Mutational analysis of an antibody Fv designed against a TerB family protein

The starting design is an antibody Fv modelled against a TerB family tellurite resistance protein from Bacteroidales, with its heavy and light chains meeting over a short target loop and the neighbouring helices. Every structure and binding effect described here is computed rather than measured.

Target sequence: MDALVKSQFLCLYCMVLADGIIDALEMEKLYKIGTEQYGLTQAEITSAVRDAGTSFIFPESLPDKIRLLMNLAEIALADNDIDPTEKALMRKYIIKMGFLESNADGISDFIFSAVQNHLTLEQVLNSISNN

Starting design: VH: EVQLVESGGGLVQPGGSLRLSCAASGFTLDDYSTHWVRQAPGKGLEWVSAIFSEEGYTYYADSVKGRFTISRDNSKNTLYLQMNSLRAEDTAVYYCARVAKSKSDKPTFNMVWGQGTLVTVSS VL: DIQMTQSPSSLSASVGDRVTITCQASQDVFKFFNWYQQKPGKAPKLLIYDTSNLQTGVPSRFSGSGSGTDFTFTISSLQPEDIATYYCQQRLFVHLTFGQGTKVEIK

The predicted pose of the binder on its target:
């Protein structure tokens, strides 16, 4: 498994664990993202999240950063409620991706809103470019 | 009144070291991300390094990575830049700058600059 | 890194003229975009933040517009005290990048 793919699923899994309780709806979203977006088997996803590595490798391109942020938001919105630990983790990932710290809350709010309104990655990127 | 005052610049030989200081007043340094930006004589502005308020994450331009270290001392409300293995191309005026914290309020301080301190690296 | 291409590199205009400076980012920076004025021997001074917002104490003859990759800075009526170099800057990422600068002179 590619190190970038593994790192992405570790990020998504950390969102599932954000409040210390594994939520079945969030795990379902995690496996759905892995199988539908990346063509991974459940066993490959399980293997990726079990590995002890803590080194996160984030996407370099803006579209791939936005894709990962949208996937993180989809997991956090699995039960249509965002708890404070999930919001704090989203902010932390935005910062770790190299966005300026003062932008983190605005980017977070934009990404959550986009996912709540069921926007696709292409729609988000086109909206950003035209705005 | 918000102020940033750089000091510690001077003449240094290639391969030498220098520590720049930036004393902040009118605000708490630890509440903001702070940056070093430099300007070579007759040239444009170049970002050098940043330290975030949250968890103290540090970032460096590729041109200085491994040679420069950004830090802050919250008890003195002072930002530092330790510069090692200096090269002629490091010759510049060095500015410290404060960037507005992520808030919904309109910041009148999106980027507040000090007056700069000159570093000259020459044989 | 986001490259900032600023045009023109210099210009000469008469007092009262409208001055326009453009800046293009190599990738989308949304509205996270600032304009600075720098006079010789001085630190840069923020004029416009987040594309179009005037910094406190900046005269209304200065304005900014744009989004995404294409940004414009305008002085509606050039004054003698506006002689300076102007810089565009993206602030989307921590690795801040600046345009090369536009030197504005009076004819």
């Amino acid at each position: 498994m590619d190190a970038l793919v593994k790192s992405q699923f570790l990020c998504l899994y950390c969102m599932v664990l954000a409040d210390g309780i594994i939520d079945a709806l969030e795990m379902e979203k995690l496996y759905k993202i892995g199988t539908e977006q990346y063509g991974l088997t459940q066993a490959e996803i399980t293997s990726a999240v079990r590995d002890a590595g803590t080194s996160f490798i984030f996407p370099e391109s803006l579209p791939d950063k936005i894709r990962l942020l949208m996937n993180l938001a989809e997991i956090a919105l699995a039960d249509n409620d965002i708890d404070p630990t999930e919001k704090a983790l989203m902010r932390k990932y935005i910062i770790k991706m190299g966005f300026l710290e003062s932008n983190a809350d605005g980017i977070s709010d934009f990404i959550f809103s986009a996912v709540q309104n069921h926007l696709t990655l292409e729609q988000v990127l086109n909206s950003i470019s035209n705005n | 009144e918000v102020q940033l005052v750089e000091s510690g610049g001077g003449l240094v030989q290639p391969g030498g070291s220098l520590r720049l200081s930036c004393a902040a007043s009118g605000f708490t340094l630890d509440d903001y991300s702070t940056h070093w930006v430099r300007q070579a004589p007759g040239k444009g502005l170049e970002w050098v390094s940043a330290i975030f308020s949250e968890e103290g994450y540090t970032y460096y331009a590729d041109s200085v990575k491994g040679r420069f270290t950004i830090s802050r001392d919250n008890s003195k409300n002072t930002l530092y830049l330790q510069m090692n293995s200096l090269r002629a191309e490091d010759t510049a005026v060095y500015y410290c700058a404060r960037v507005a914290k992520s808030k919904s309020d309109k910041p009148t301080f999106n980027m507040v600059w000090g007056q700069g301190t000159l570093v000259t690296v020459s044989s | 890194d986001i490259q900032m291409t600023q045009s023109p590199s210099s210009l000469s205009a008469s007092v009262g003229d409208r001055v326009t400076i453009t800046c293009q980012a190599s990738q989308d920076v949304f509205k996270f975009f600032n304009w600075y004025q720098q006079k010789p021997g001085k630190a840069p001074k923020l004029l416009i933040y987040d594309t179009s917002n005037l910094q406190t104490g900046v005269p209304s003859r200065f304005s900014g517009s744009g989004s995404g990759t294409d940004f414009t800075f305008t002085i509606s009526s050039l004054q003698p005290e506006d002689i300076a170099t102007y810089y565009c800057q993206q602030r989307l990422f921590v690795h801040l990048t600046f345009g090369q600068g536009t030197k504005v002179e009076i004819k």

Residues are numbered sequentially along each chain. Light CDR-L3 lies along the target loop Gly98–Leu100, pairing with it through backbone hydrogen bonds, while CDR-L1 reaches target Leu62, Asn103, Ile128 and Ser129. Heavy CDR-H2 covers target Ile95 and Glu101 and forms salt bridges with target Arg91 and Lys92.

1. The design with heavy E55S and light R91G is predicted to bind less strongly than the start. Heavy Glu55 ordinarily pairs with target Lys92, while light Arg91 rests on target Leu100 and hydrogen-bonds to Asn103. Losing either side chain could matter, but the variant has no reliable pose and the effects cannot be separated.

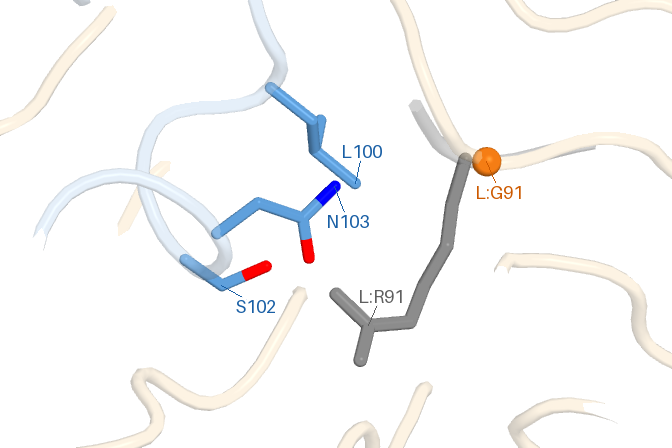
Light R91G near target Leu100, Ser102 and Asn103, with the old side chain gray, the new one orange and target residues blue. Each close-up shows one of several predicted models, with close polar atoms joined by dashes; the text follows the consensus of the predictions, so the two can differ.

2. The heavy E54N variant is predicted to bind the target far worse. Heavy Glu54 forms a salt bridge with target Arg91 and a backbone hydrogen bond to the like-charged target Glu101. The new contacts are uncertain, but the result suggests that the salt bridge is worth more than any repulsion a neutral side chain relieves.

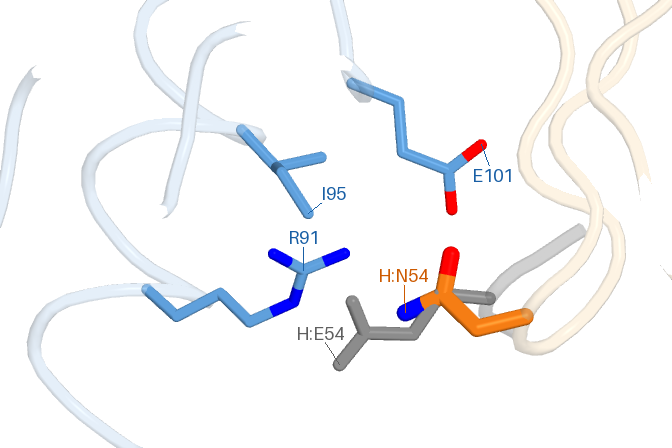
Heavy E54N, laid onto the earlier design's pose, with target Arg91, Ile95 and Glu101.

3. After light L92W, computed binding deteriorates sharply. Light Leu92 lies against target Phe99, and its backbone hydrogen-bonds to target Leu100 and Asn103. A bulky indole may be incompatible with this close approach, although the variant cannot be placed well enough to tell.

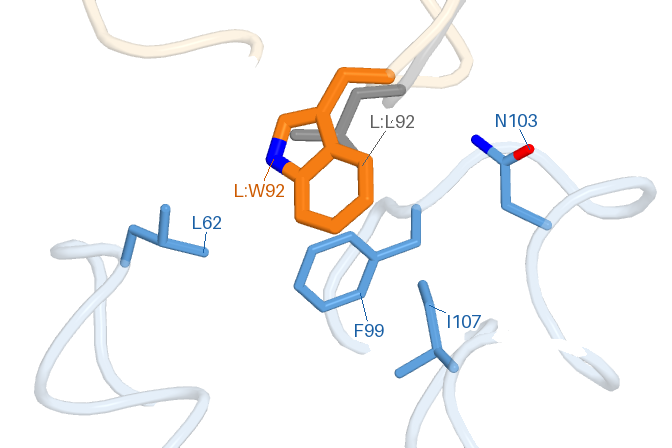
Light L92W with target Leu62, Phe99, Asn103 and Ile107.

4. Compared with the running best, still the starting design, heavy S102L with light L92V produces looser predicted binding. Heavy Ser102 only grazes the target, whereas light Leu92 contacts target Phe99. The shorter, β-branched valine may fit that ring poorly, but no dependable pose emerges and the heavy mutation could also be responsible.

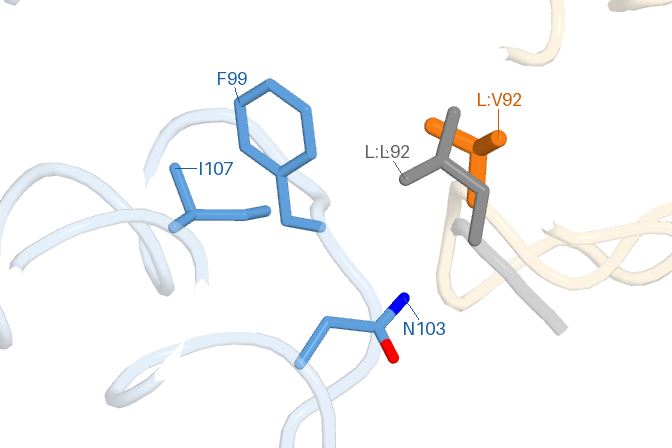
Light L92V with target Phe99, Asn103 and Ile107.

5. The heavy S33K variant is expected to bind much less strongly. Heavy Ser33, in CDR-H1, makes only glancing contact with target Glu101. Lysine offers a complementary charge but may be too long for the space; its position is unresolved.

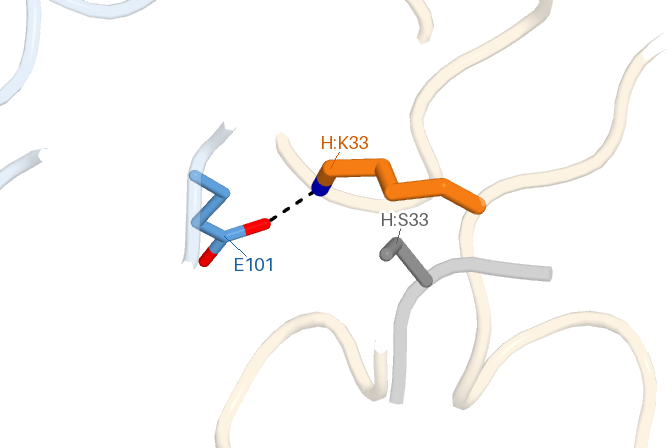
Heavy S33K with target Glu101.

6. The design combining heavy Y57M and light L92W binds the target far worse in the prediction. It replaces the side chains lying against target Ile95 and Phe99, respectively, and yields no trustworthy pose. Because L92W is very unfavorable alone, little can be inferred about the methionine.

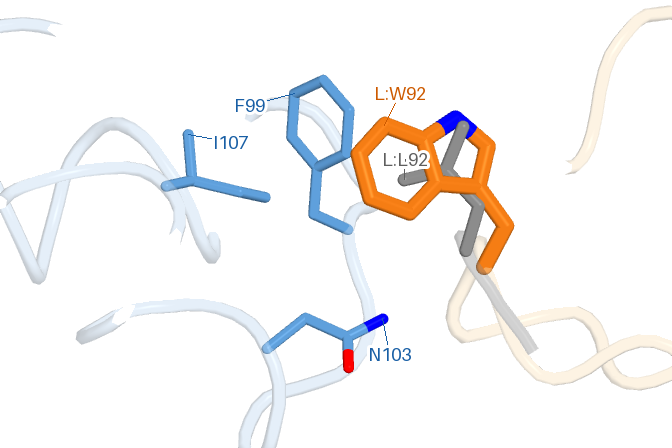
Light L92W with target Phe99, Asn103 and Ile107.

7. With light F93W and L96D, modelled binding deteriorates. Light Phe93 sits against target Lys65, Gly98 and Phe99, and light Leu96 brushes target Leu100. A larger ring could crowd the loop, and a carboxylate beside leucine could be costly to desolvate, but the pose is too uncertain to show either.

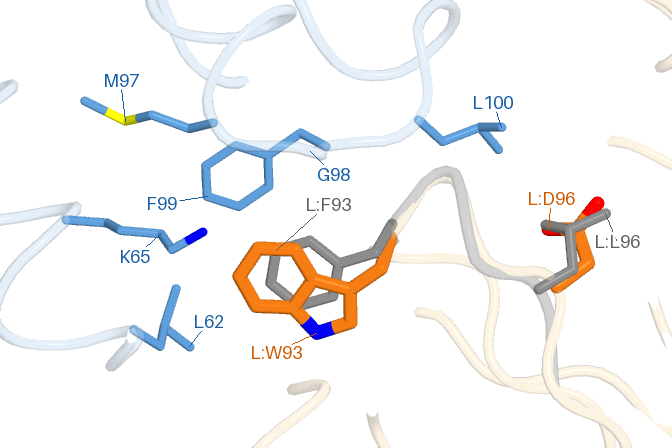
Light F93W and L96D with target Leu62, Lys65 and Met97–Leu100.

8. Light F32Y produces tighter predicted binding than the running best. Both rings lie against target Asn103, and light Leu92 gains contact with target Leu62. The hydroxyl shows no new hydrogen bond, so the benefit may reflect a small adjustment in fit. This mutation is carried forward.

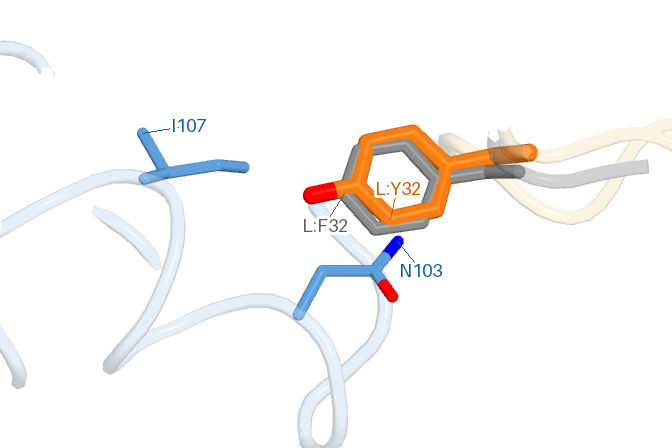
Light F32Y with target Asn103 and Ile107.

9. The design adding heavy F109Y and light Q27F is predicted to bind much less strongly. Heavy Phe109 has no persistent target contact in the running best, and light Gln27 only skims target Leu62. These contacts do not explain the loss, and the variant's placement is unreliable.

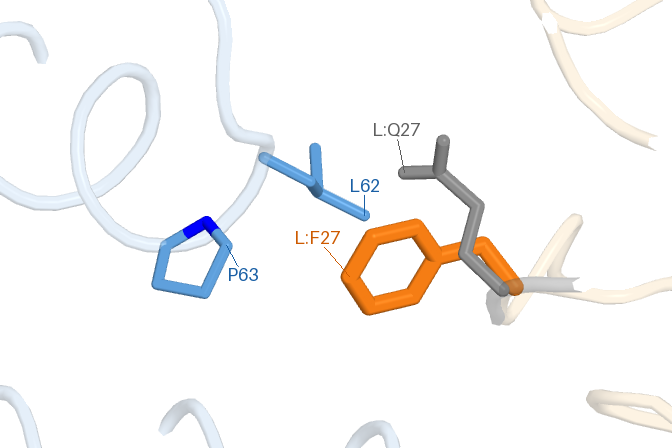
Light Q27F with target Leu62 and Pro63.

10. The variant with heavy A100S and light R91S is computed to bind the target better. Light Ser91 keeps the backbone hydrogen bond to target Asn103 but gives up arginine's packing against target Leu100 and its side-chain bonds to target Ser102 and Asn103. Heavy residue 100 grazes target Ser102 before and after. Elsewhere, heavy Glu54 gains contact with target Ile95, and light Phe93 loses target Gly98. Removing a bulky, charged side chain may ease the fit, although neither mutation is tested alone. Both enter the running best.

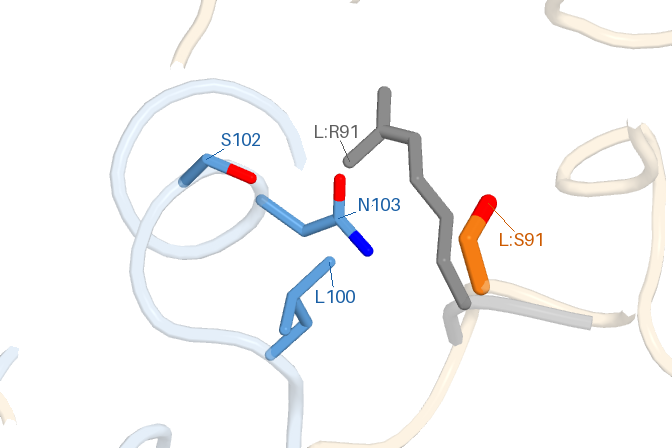
Light R91S with target Leu100, Ser102 and Asn103.

11. The heavy F52W variant is expected to bind about as strongly as the running best. Tryptophan covers target Ile95, Leu100 and Glu101, as phenylalanine does. Heavy Ser53 gains a hydrogen bond to target Glu101, while heavy Glu54 loses its backbone bond and like-charge approach to that residue, along with its contact to target Ile95. These changes may offset one another, and the mutation is not kept.

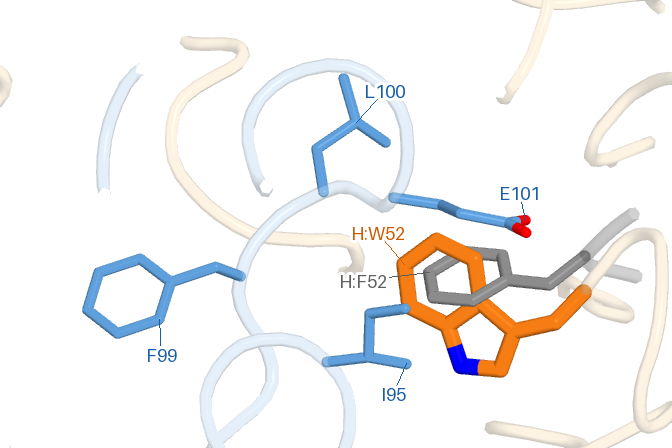
Heavy F52W with target Ile95, Phe99, Leu100 and Glu101.

12. The design with heavy Y59M, light S91F and light F93L is predicted to bind the target far worse. Methionine cannot make the hydrogen bond from heavy Tyr59 to the target Ile95 backbone. Light Leu93 keeps contact with target Phe99 but loses Lys65. Light Phe91 adds packing against target Leu100 and Asn103, yet heavy Phe52 loses target Leu100, and heavy Glu54 and Tyr57 lose target Ile95. The mutations together appear to unseat CDR-H2.

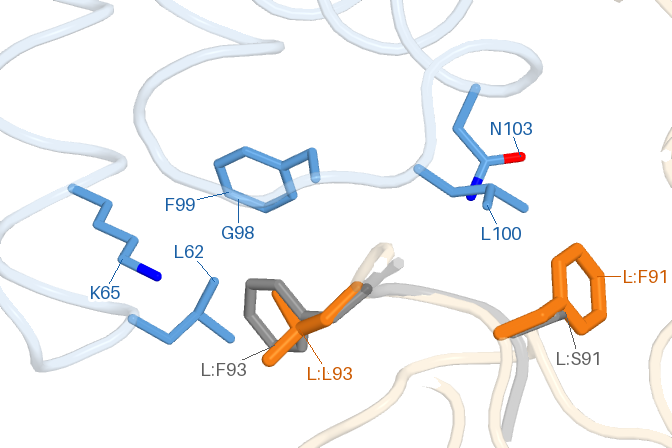
Light F93L and S91F with target Leu62, Lys65, Gly98–Leu100 and Asn103.

13. After heavy F52Y, heavy S102T and light F30L, modelled binding improves. Heavy Tyr52 retains the ring contacts and adds hydrogen bonds to the backbone of target Phe99 and Glu101. Heavy Thr102, where serine has no persistent contact, touches target Glu101 and bonds through its own backbone to target Arg91. Light Leu30 preserves contact with target Leu62 and Ile128, and light Asp28 now also meets Leu62. The added hydrogen bonds plausibly help, though no contribution is isolated. All three mutations are carried forward.

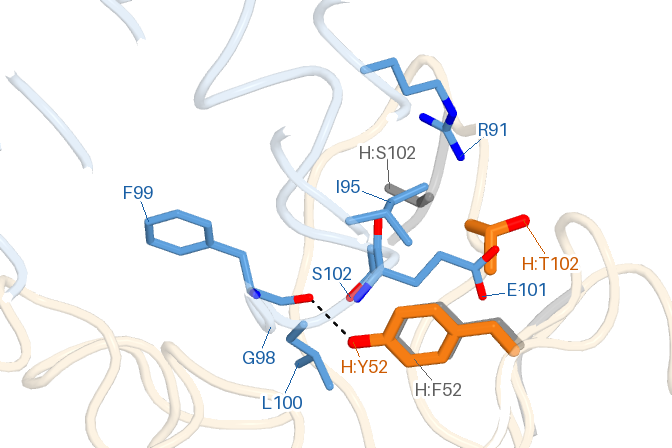
Heavy F52Y and S102T with target Arg91, Ile95 and Gly98–Ser102.

14. Heavy L29I produces predicted binding roughly equivalent to that of the running best. Neither side chain steadily contacts the target, consistent with a conservative exchange outside the interface. Leucine is retained.

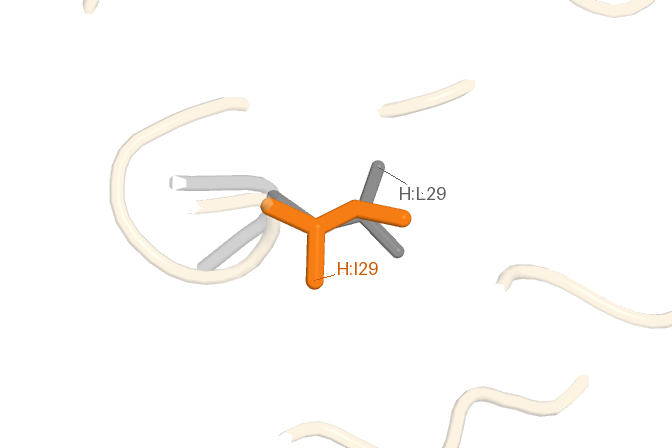
Heavy L29I, with no target residue close enough to be drawn.

15. The light S91Y and L92K variant is expected to bind much less strongly. Light Tyr91 adds packing against target Leu100 and Asn103, while heavy Val99 and Phe109 lose contact with that leucine. Light Lys92 keeps target Phe99 and the backbone pairing with Leu100, but loses target Leu62 and the bond to Asn103. Heavy Tyr59 also loses its bond to target Ile95. As in design 12, a ring at light position 91 may displace the heavy chain, although lysine in a hydrophobic site could also be responsible. Neither mutation is kept.

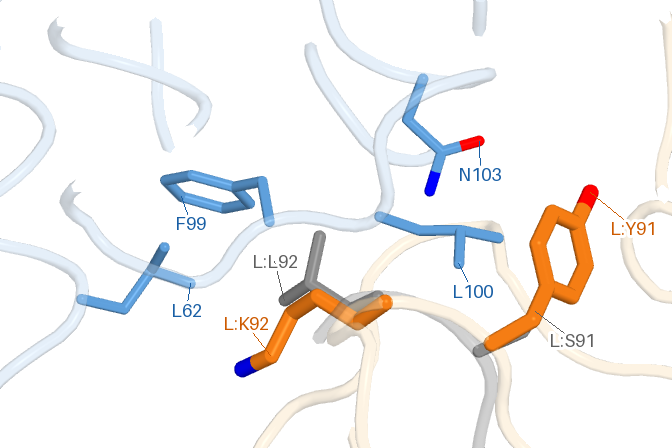
Light L92K and S91Y with target Leu62, Phe99, Leu100 and Asn103.

Design 13 is the overall best, carrying heavy F52Y, A100S and S102T and light F30L, F32Y and R91S. It is predicted to bind far better than the start, with moderate confidence in the modelled interface.

Final design: VH: EVQLVESGGGLVQPGGSLRLSCAASGFTLDDYSTHWVRQAPGKGLEWVSAIYSEEGYTYYADSVKGRFTISRDNSKNTLYLQMNSLRAEDTAVYYCARVSKTKSDKPTFNMVWGQGTLVTVSS VL: DIQMTQSPSSLSASVGDRVTITCQASQDVLKYFNWYQQKPGKAPKLLIYDTSNLQTGVPSRFSGSGSGTDFTFTISSLQPEDIATYYCQQSLFVHLTFGQGTKVEIK

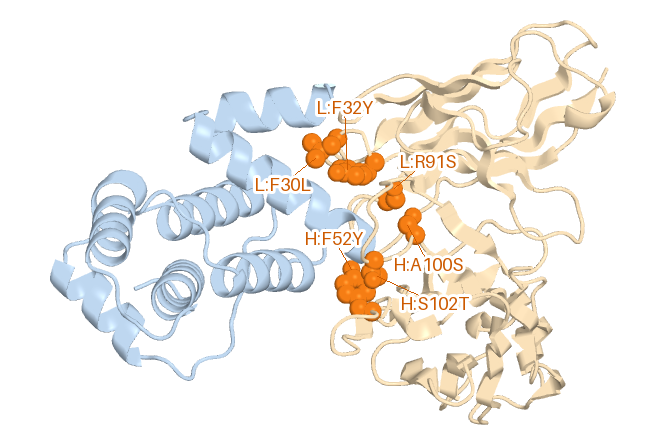
The final complex, with the target pale blue, the binder pale orange and side chains that differ from the start as orange spheres.

The predictions favor a binder that pairs light residues 92 and 94 with the backbone of the target's Gly98–Leu100 loop and surrounds it with hydrophobic side chains. On the light chain, they prefer Leu92 and Phe93 against target Phe99, Tyr32 against target Asn103 and, on evidence from combined mutations, a small serine at position 91. On the heavy chain, they favor acidic Glu54 opposite target Arg91, Tyr57 and Tyr59 at target Ile95, and an aromatic residue at position 52. Heavy Tyr52 and Thr102 add hydrogen bonds, though their benefit is seen only together with light Leu30. The clearest changes to avoid are asparagine at heavy 54, lysine at heavy 33 and tryptophan at light 92. Aromatic residues at light 91 are also suspect, since their added contacts accompany losses on the heavy chain.